Minibinder design against LolB

The starting design is a 71-residue, three-helix minibinder modelled against the outer-membrane lipoprotein LolB of Oleiphilus messinensis. Structures and binding outcomes here all come from computation, and none has been measured.

Target sequence: MQHRMLSTLTHWSINGKIGIRQPGQSESAAINNWSQRGDHYNIDLSSLLLGMGAIHIEGNLDYILLSDSDEQNIYSDDPESLLEQHAGWTLPLAYIADWVKGIPSPGSPYRLEFTAEGRLAHVEQSGWTVTYRNFLEVGDYPLPAKITITDGERRIIIVINQWQLL

Starting design: RERERERQRQNFEDAADMMAELLETEEEREKLRRLLREFMEEQERKGRPGEFTKEEADAMFERYKEYLRSQ

Folding the sequences together gives this model.
């Protein structure tokens, strides 16, 4: 029910922060802006920690354009590989835009868990567990404010300070 | 100037909060708390309580990241 309604929310933006922990690596960045327009994303990140500068990411699931603080513009038709090579991040890009809205990604099997009050608590999909800790009321939508994504070795935390519906 | 200083303080607090959220053990959390306390005490010794540059904050977090790599 919420899943179907949220699937029609295709134009939005957020700001907040993201943290990524993997074996031998821990990074965090401000999400200065992440706007989504259909399947197209524009994401501005800046480092909260030493060793990472400003990064602009634009594209969809088929390609990525990455610009970093050294003014390099890098194109790839393999977005997940580019992020791993350039930033060292292993991110499930195919799923994250759906998970931040509080829905499973289409096209892959999933399992959902709800609280006693009927609010989404977990999504299990493609070897990842997504945990929802807090929601904001944004117009007619209950949208996530804190999301933890883990595959048992890696942990990604997204904190959303503000949603804008576009 | 005052707005810029407040923004840097907020960035430092946000970085510390996110790092704490990523930690898995109480030992890791205790080490972070100790480094943060030592950092603030050093700023006080310099006569700059609660004030720091981006470079100073980055150096503190790099020390913590080195600790994590050694585990």
């Amino acid at each position: 029910m919420q899943h179907r309604m949220l699937s029609t929310l295709t134009h939005w933006s957020i700001n907040g922060k993201i943290g990524i922990r993997q074996p031998g690596q821990s990074e965090s960045a401000a999400i200065n802006n992440w706007s989504q327009r259909g399947d197209h994303y524009n994401i501005d990140l800046s480092s909260l920690l030493l060793g990472m500068g400003a990064i602009h990411i634009e594209g969809n699931l088929d390609y990525i354009l990455l610009s970093d603080s050294d003014e390099q513009n890098i194109y790839s038709d393999d977005p997940e590989s580019l992020l791993e090579q350039h930033a060292g991040w292993t991110l499930p890009l195919a799923y994250i835009a759906d998970w931040v809205k509080g829905i499973p990604s289409p096209g892959s099997p999933y399992r959902l868990e709800f609280t006693a009050e009927g609010r989404l608590a977990h999504v299990e999909q493609s070897g990842w567990t997504v945990t929802y800790r807090n929601f904001l009321e944004v117009g007619d939508y209950p949208l996530p404010a804190k999301i933890t994504i883990t595959d048992g070795e890696r942990r990604i935390i997204i904190v959303i300070n503000q949603w804008q519906l576009l | 100037r005052e707005r810029e200083r407040e923004r840097q303080r907020q960035n430092f607090e946000d970085a510390a909060d996110m790092m704490a959220e990523l930690l898995e053990t109480e030992e890791e959390r205790e080490k972070l708390r100790r480094l943060l306390r030592e950092f603030m005490e050093e700023q006080e010794r310099k006569g700059r309580p609660g004030e720091f540059t981006k470079e100073e904050a980055d150096a503190m977090f790099e020390r913590y990241k080195e600790y994590l790599r050694s585990q």

Helix 1 lies across the target's strands. Binder M18 and L22 cover the surface around target G19 and I157, while binder D14, E21, E28 and K65 form salt bridges with target K17, K146, R21 and E27, respectively. Binder A15, D58 and F61 meet the target loop carrying L48, L49 and L50. Each mutant is made from the current lead, initially this design, and compared with it. Swaps always name binder residues.

Mutant 1 is E24Y, in the loop after helix 1, where the glutamate only grazes target R21 and R155. Computed binding stays about level, and the swap is not kept. The model cannot place this mutant reliably, so the tyrosine's contacts are unknown.

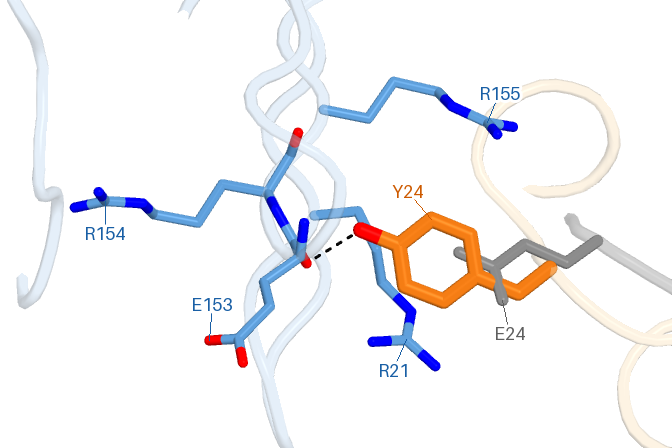
E24Y beside target R21, E153, R154 and R155, with the old side chain gray, the new one orange and target residues blue. Throughout, dashed lines are the polar contacts of just the one model drawn; only those that persist from model to model count as bonds in the text.

Mutant 2, E24N, replaces the same glutamate with a neutral amide. The calculation shows no real preference, and the lead stands. Binder N24 hydrogen-bonds to target R155, as do the backbones of binder L22 and L23, but these bonds bring no clear predicted benefit.

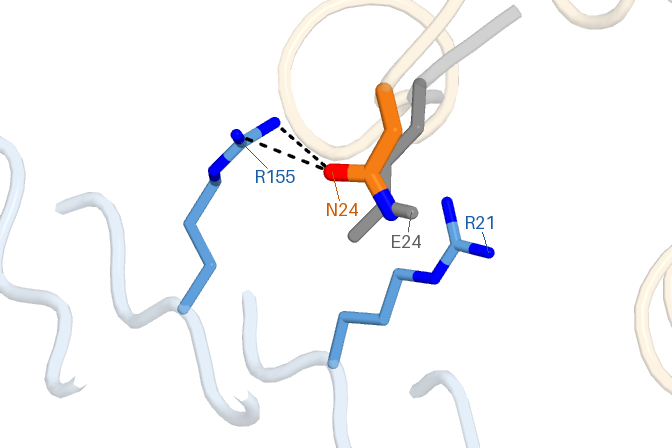
E24N with target R21 and R155.

Mutant 3 is M18L+E21L+L22E+E62R. Binder M18 and L22 cover the target's strands, E21 pairs with target K146, and E62 has no lasting contact. The combination is expected to hurt and is dropped. No dependable pose emerges. Putting a charge in the hydrophobic patch and removing a salt bridge are both plausible costs, but neither is isolated.

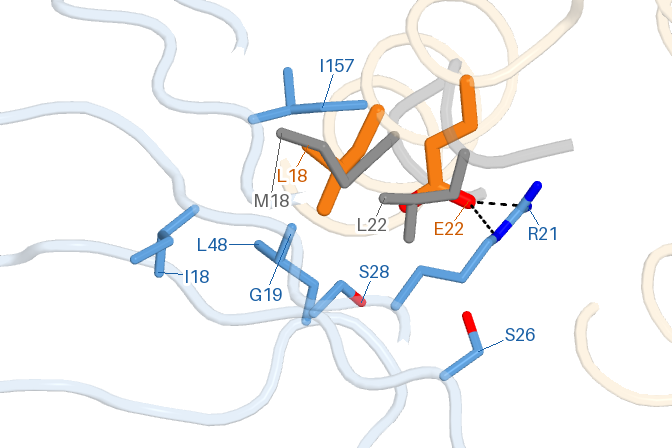
M18L and L22E among target G19, R21, S28 and I157.

Mutant 4 is L22K alone. The leucine rests on target G19, I20, R21 and I157. Computed binding goes down, so leucine stays. The pose is uncertain, but a lysine here would probably be partly buried and close to the like charge of target R21.

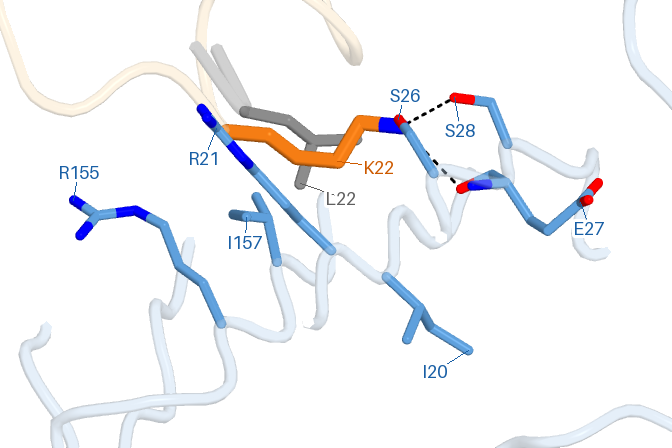
L22K near target I20, R21, R155 and I157.

Mutant 5 is D14E+E21L+F61A+L68S. Binder D14 and E21 pair with target K17 and K146, F61 leans on target L49, and L68 brushes target R21 and S26. The calculation disfavors the set, which is discarded. With no trustworthy pose, the loss of a carboxylate and of hydrophobic bulk is only a possible explanation.

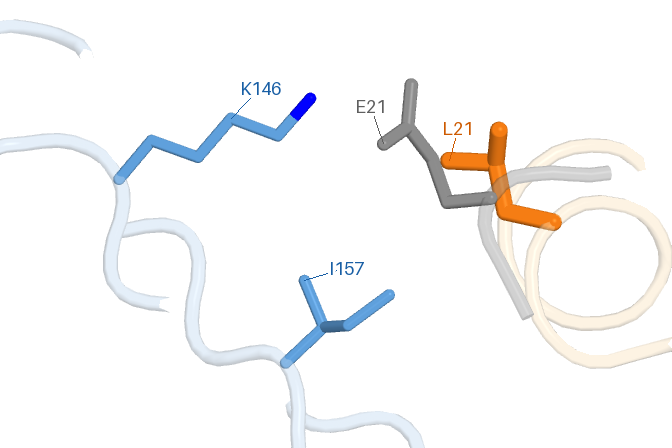
E21L with target K146 and I157.

Mutant 6 is A15F+L23R+E24A+E28D. Binder A15 sits against target L48 and L49, L23 and E24 skim target R21 and R155, and E28 pairs with that R21. These swaps are expected to hurt, leaving the lead unchanged. The binder has no settled placement. Phenylalanine may crowd the target's leucines, or aspartate may fall short of the arginine.

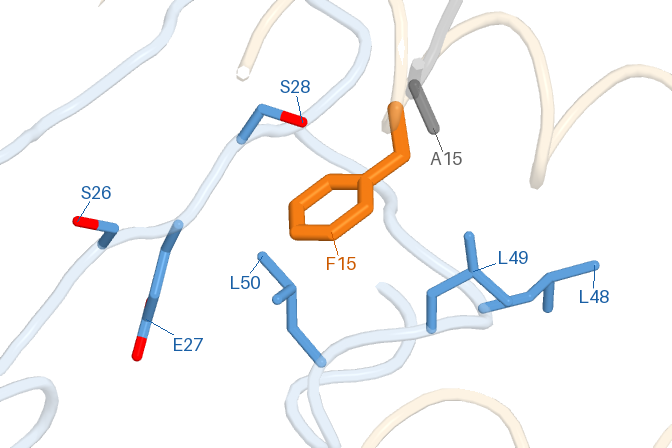
A15F near target S28, L48, L49 and L50.

Mutant 7, L23A, trims a loop leucine that makes only glancing contact with target R21 and R155. Computed binding goes up sharply, and this becomes the current lead. The backbone of binder A23 hydrogen-bonds to target R155, binder E24 packs and forms a salt bridge with target R21, and binder M19 reaches target E27. Binder L22 loses its backbone bond to target R21. A smaller side chain probably lets the loop settle better, since a similar bond to target R155 in mutant 2 was not enough by itself.

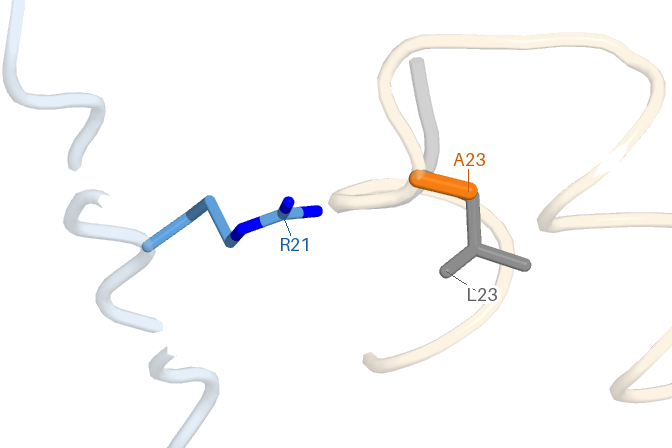
L23A beside target R21.

Mutant 8 is M40L, at a helix 2 position with no persistent target contact. It is expected to make little difference and is not adopted. The leucine also stays clear of the target, consistent with a tolerant site outside the interface.

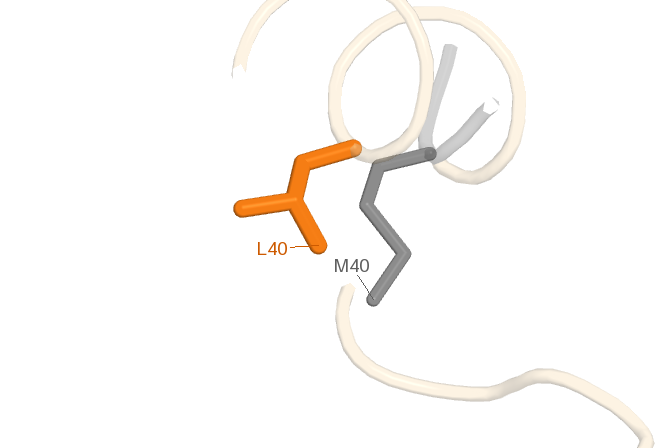
M40L, with no target residue close enough to draw.

Mutant 9 is D14N+E24F+K31E+R63K. Binder D14 and E24 form salt bridges with target K17 and R21, while K31 and R63 lie off the interface. The calculation strongly disfavors it, and the L23A design remains the lead. No reliable pose is found. Removing both carboxylates from a positively charged surface may contribute, though no single swap can be blamed.

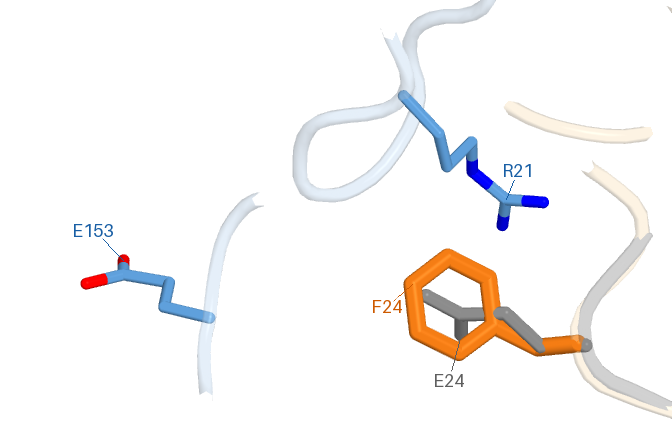
E24F near target R21 and E153, with the mutant overlaid on the earlier design's pose.

Mutant 10 repeats E24Y, now next to binder A23, where the glutamate packs and pairs with target R21. This time it is expected to help, and it is carried forward. The tyrosine lies against target R21, Q22 and E153 and hydrogen-bonds to the E153 backbone, while binder L22 gains contact with target R155. The ring's broader contact seems to outweigh the lost salt bridge. The contrast with mutant 1 suggests that the benefit depends on the small neighbor at position 23.

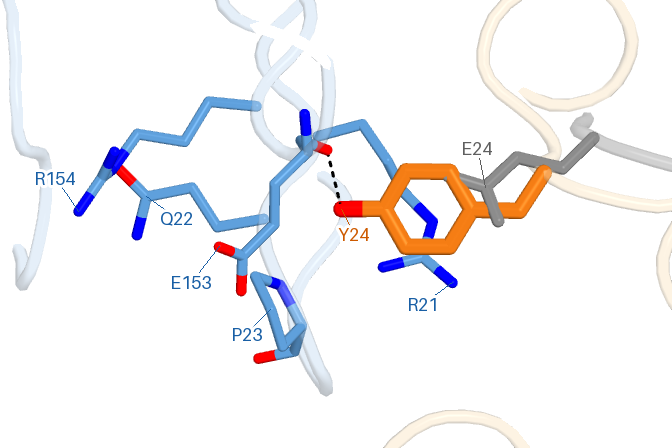
E24Y among target R21, Q22, P23, E153 and R154.

Mutant 11 is D14E+L22M+D58E+R69E. Binder D14 holds target K17 and L48, L22 spans the strands, D58 meets target L49 and L50, and R69 grazes target G24. Computed binding goes down, and none of the swaps is kept. Binder E14 loses the salt bridge, E58 disengages, and M22 no longer packs against target I20, R21 or R155. Binder E69 gains contact with target G24, Q25 and the S26 backbone, apparently too little to compensate. Even conservative swaps can alter reach and shape enough to shed contacts.

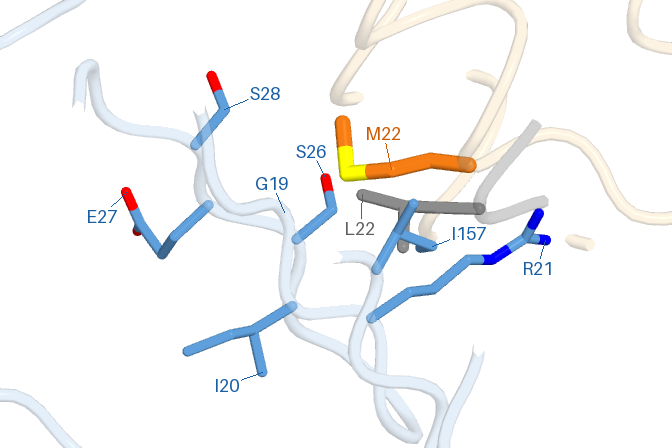
L22M with target G19, I20, R21 and I157.

Mutant 12, A57L, enlarges a helix 3 residue that has no steady contact with LolB. The calculation disfavors it, so alanine stays. Leucine makes no lasting contact either, and the interface does not explain the result.

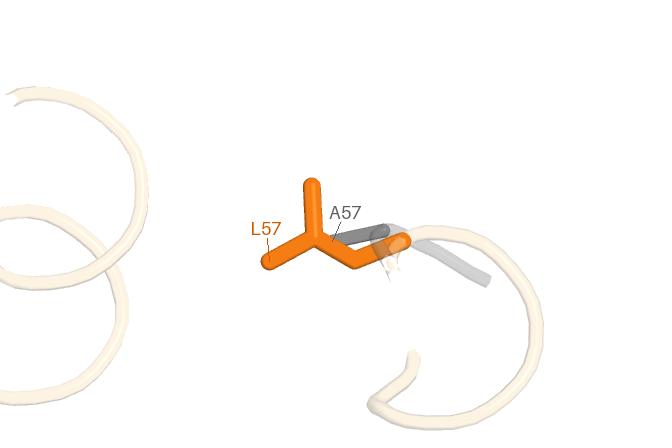
A57L, with no target residue near enough to show.

Mutant 13 is M18I+M19Y+M40L+F61Y. Binder M18 covers target K17, I18, G19, S28 and I157, M19 touches target S26 and E27, F61 touches target L49, and M40 is off the interface. Computed binding goes up, making this the current lead. Binder I18 keeps its partners except target I157, Y19 rests on target S26, and Y61 stays on target L49. Binder D17 now pairs with target K17, binder N11 meets target L48, and binder L22 regains its backbone bond to target R21. Binder Y24 gives up packing on target Q22 and E153. Helix 1 may sit better, but credit belongs to the set; M40L alone was neutral earlier.

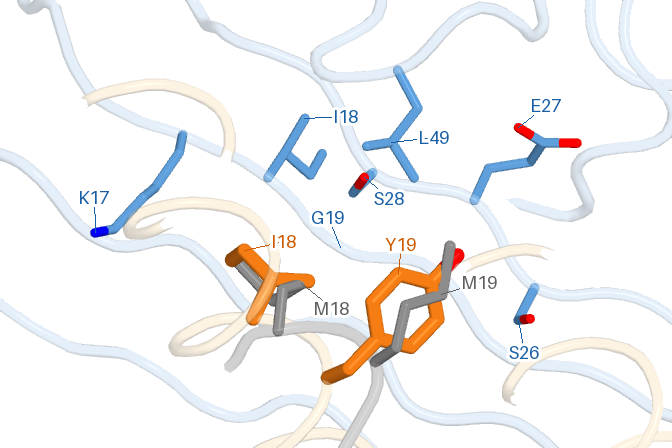
M18I and M19Y over target K17, G19, S26, E27 and S28.

Mutant 14 is E28K, reversing the charge of the helix 2 residue paired with target R21. It is expected to hurt badly, and glutamate is retained. The pose becomes uncertain, most likely because an attraction to the arginine has turned into repulsion.

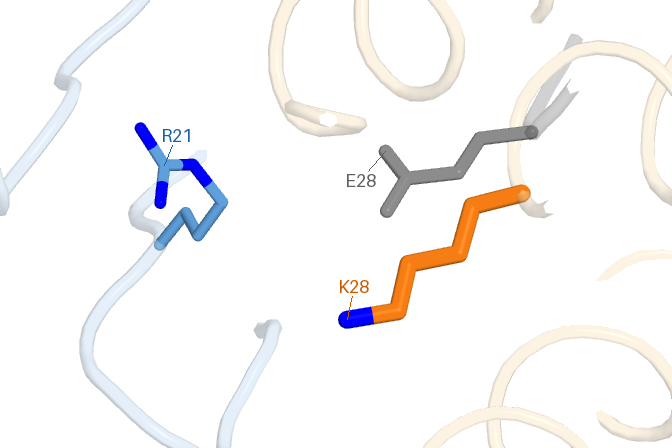
E28K with target R21.

Mutant 15 is A23V, at the loop residue whose backbone bonds to target R155. Computed binding falls steeply, so the swap is rejected. The bond disappears, and valine only brushes target R21 and R155. As with the original leucine, a side chain larger than alanine appears to keep the loop from seating well.

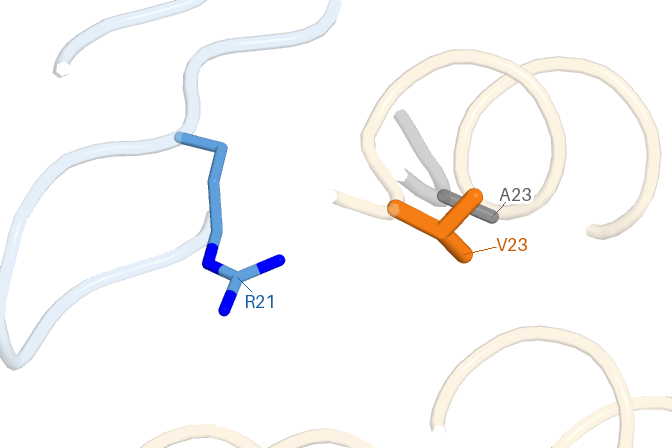
A23V beside target R21.

Mutant 16, Y24E, restores the original glutamate where tyrosine lies against target R21 and R155. The calculation disfavors the reversion, and tyrosine stays. Glutamate touches target R21 without a salt bridge, and binder A23 loses its bond to target R155. The ring probably helps hold this loop against the arginines.

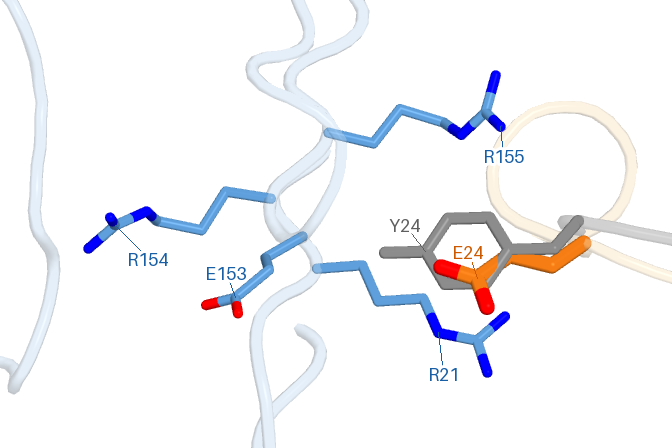
Y24E with target R21, E153, R154 and R155.

Mutant 17 is I18N+Y19H+E28S+D58N. Binder I18 and Y19 lie on the strands, E28 pairs with target R21, and D58 bonds to the backbone of target L50. Computed binding drops sharply, and the lead is unchanged. No convincing pose remains. A polar residue in the central patch and the loss of the arginine's partner are plausible causes that cannot be separated.

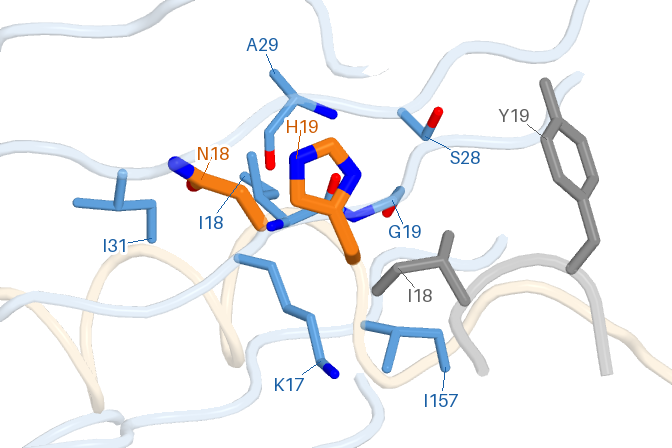
I18N and Y19H near target K17, G19, S28 and I157, with the mutant overlaid on the earlier design's pose.

The best design overall is mutant 13, which carries M18I+M19Y+L23A+E24Y+M40L+F61Y relative to the start. The calculation strongly favors it over the starting design and models its interface with confidence.

Final design: RERERERQRQNFEDAADIYAELAYTEEEREKLRRLLREFLEEQERKGRPGEFTKEEADAMYERYKEYLRSQ

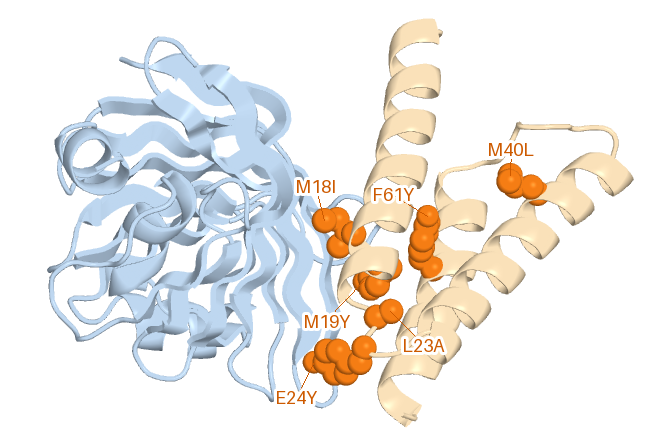
The final complex, with the target pale blue, the binder pale orange and side chains that differ from the start as orange spheres.

Against LolB, the predictions favor a hydrophobic center, with binder I18 and L22 over the strands around target G19, bordered by carboxylates. Binder E28 pairs with target R21, binder D14 and D17 with target K17, and binder E21 with target K146. Of these acids, only E28 is tested alone. In the loop, the predictions favor alanine at binder 23 and, with that in place, tyrosine at 24 against target R21 and R155. Binder A15, D58 and Y61 meet the target's leucine loop, and binder Y19 covers target S26, though their individual contributions are untested. The calculation argues against positive charge at binder 22 or 28, leucine or valine at 23, and leucine at 57.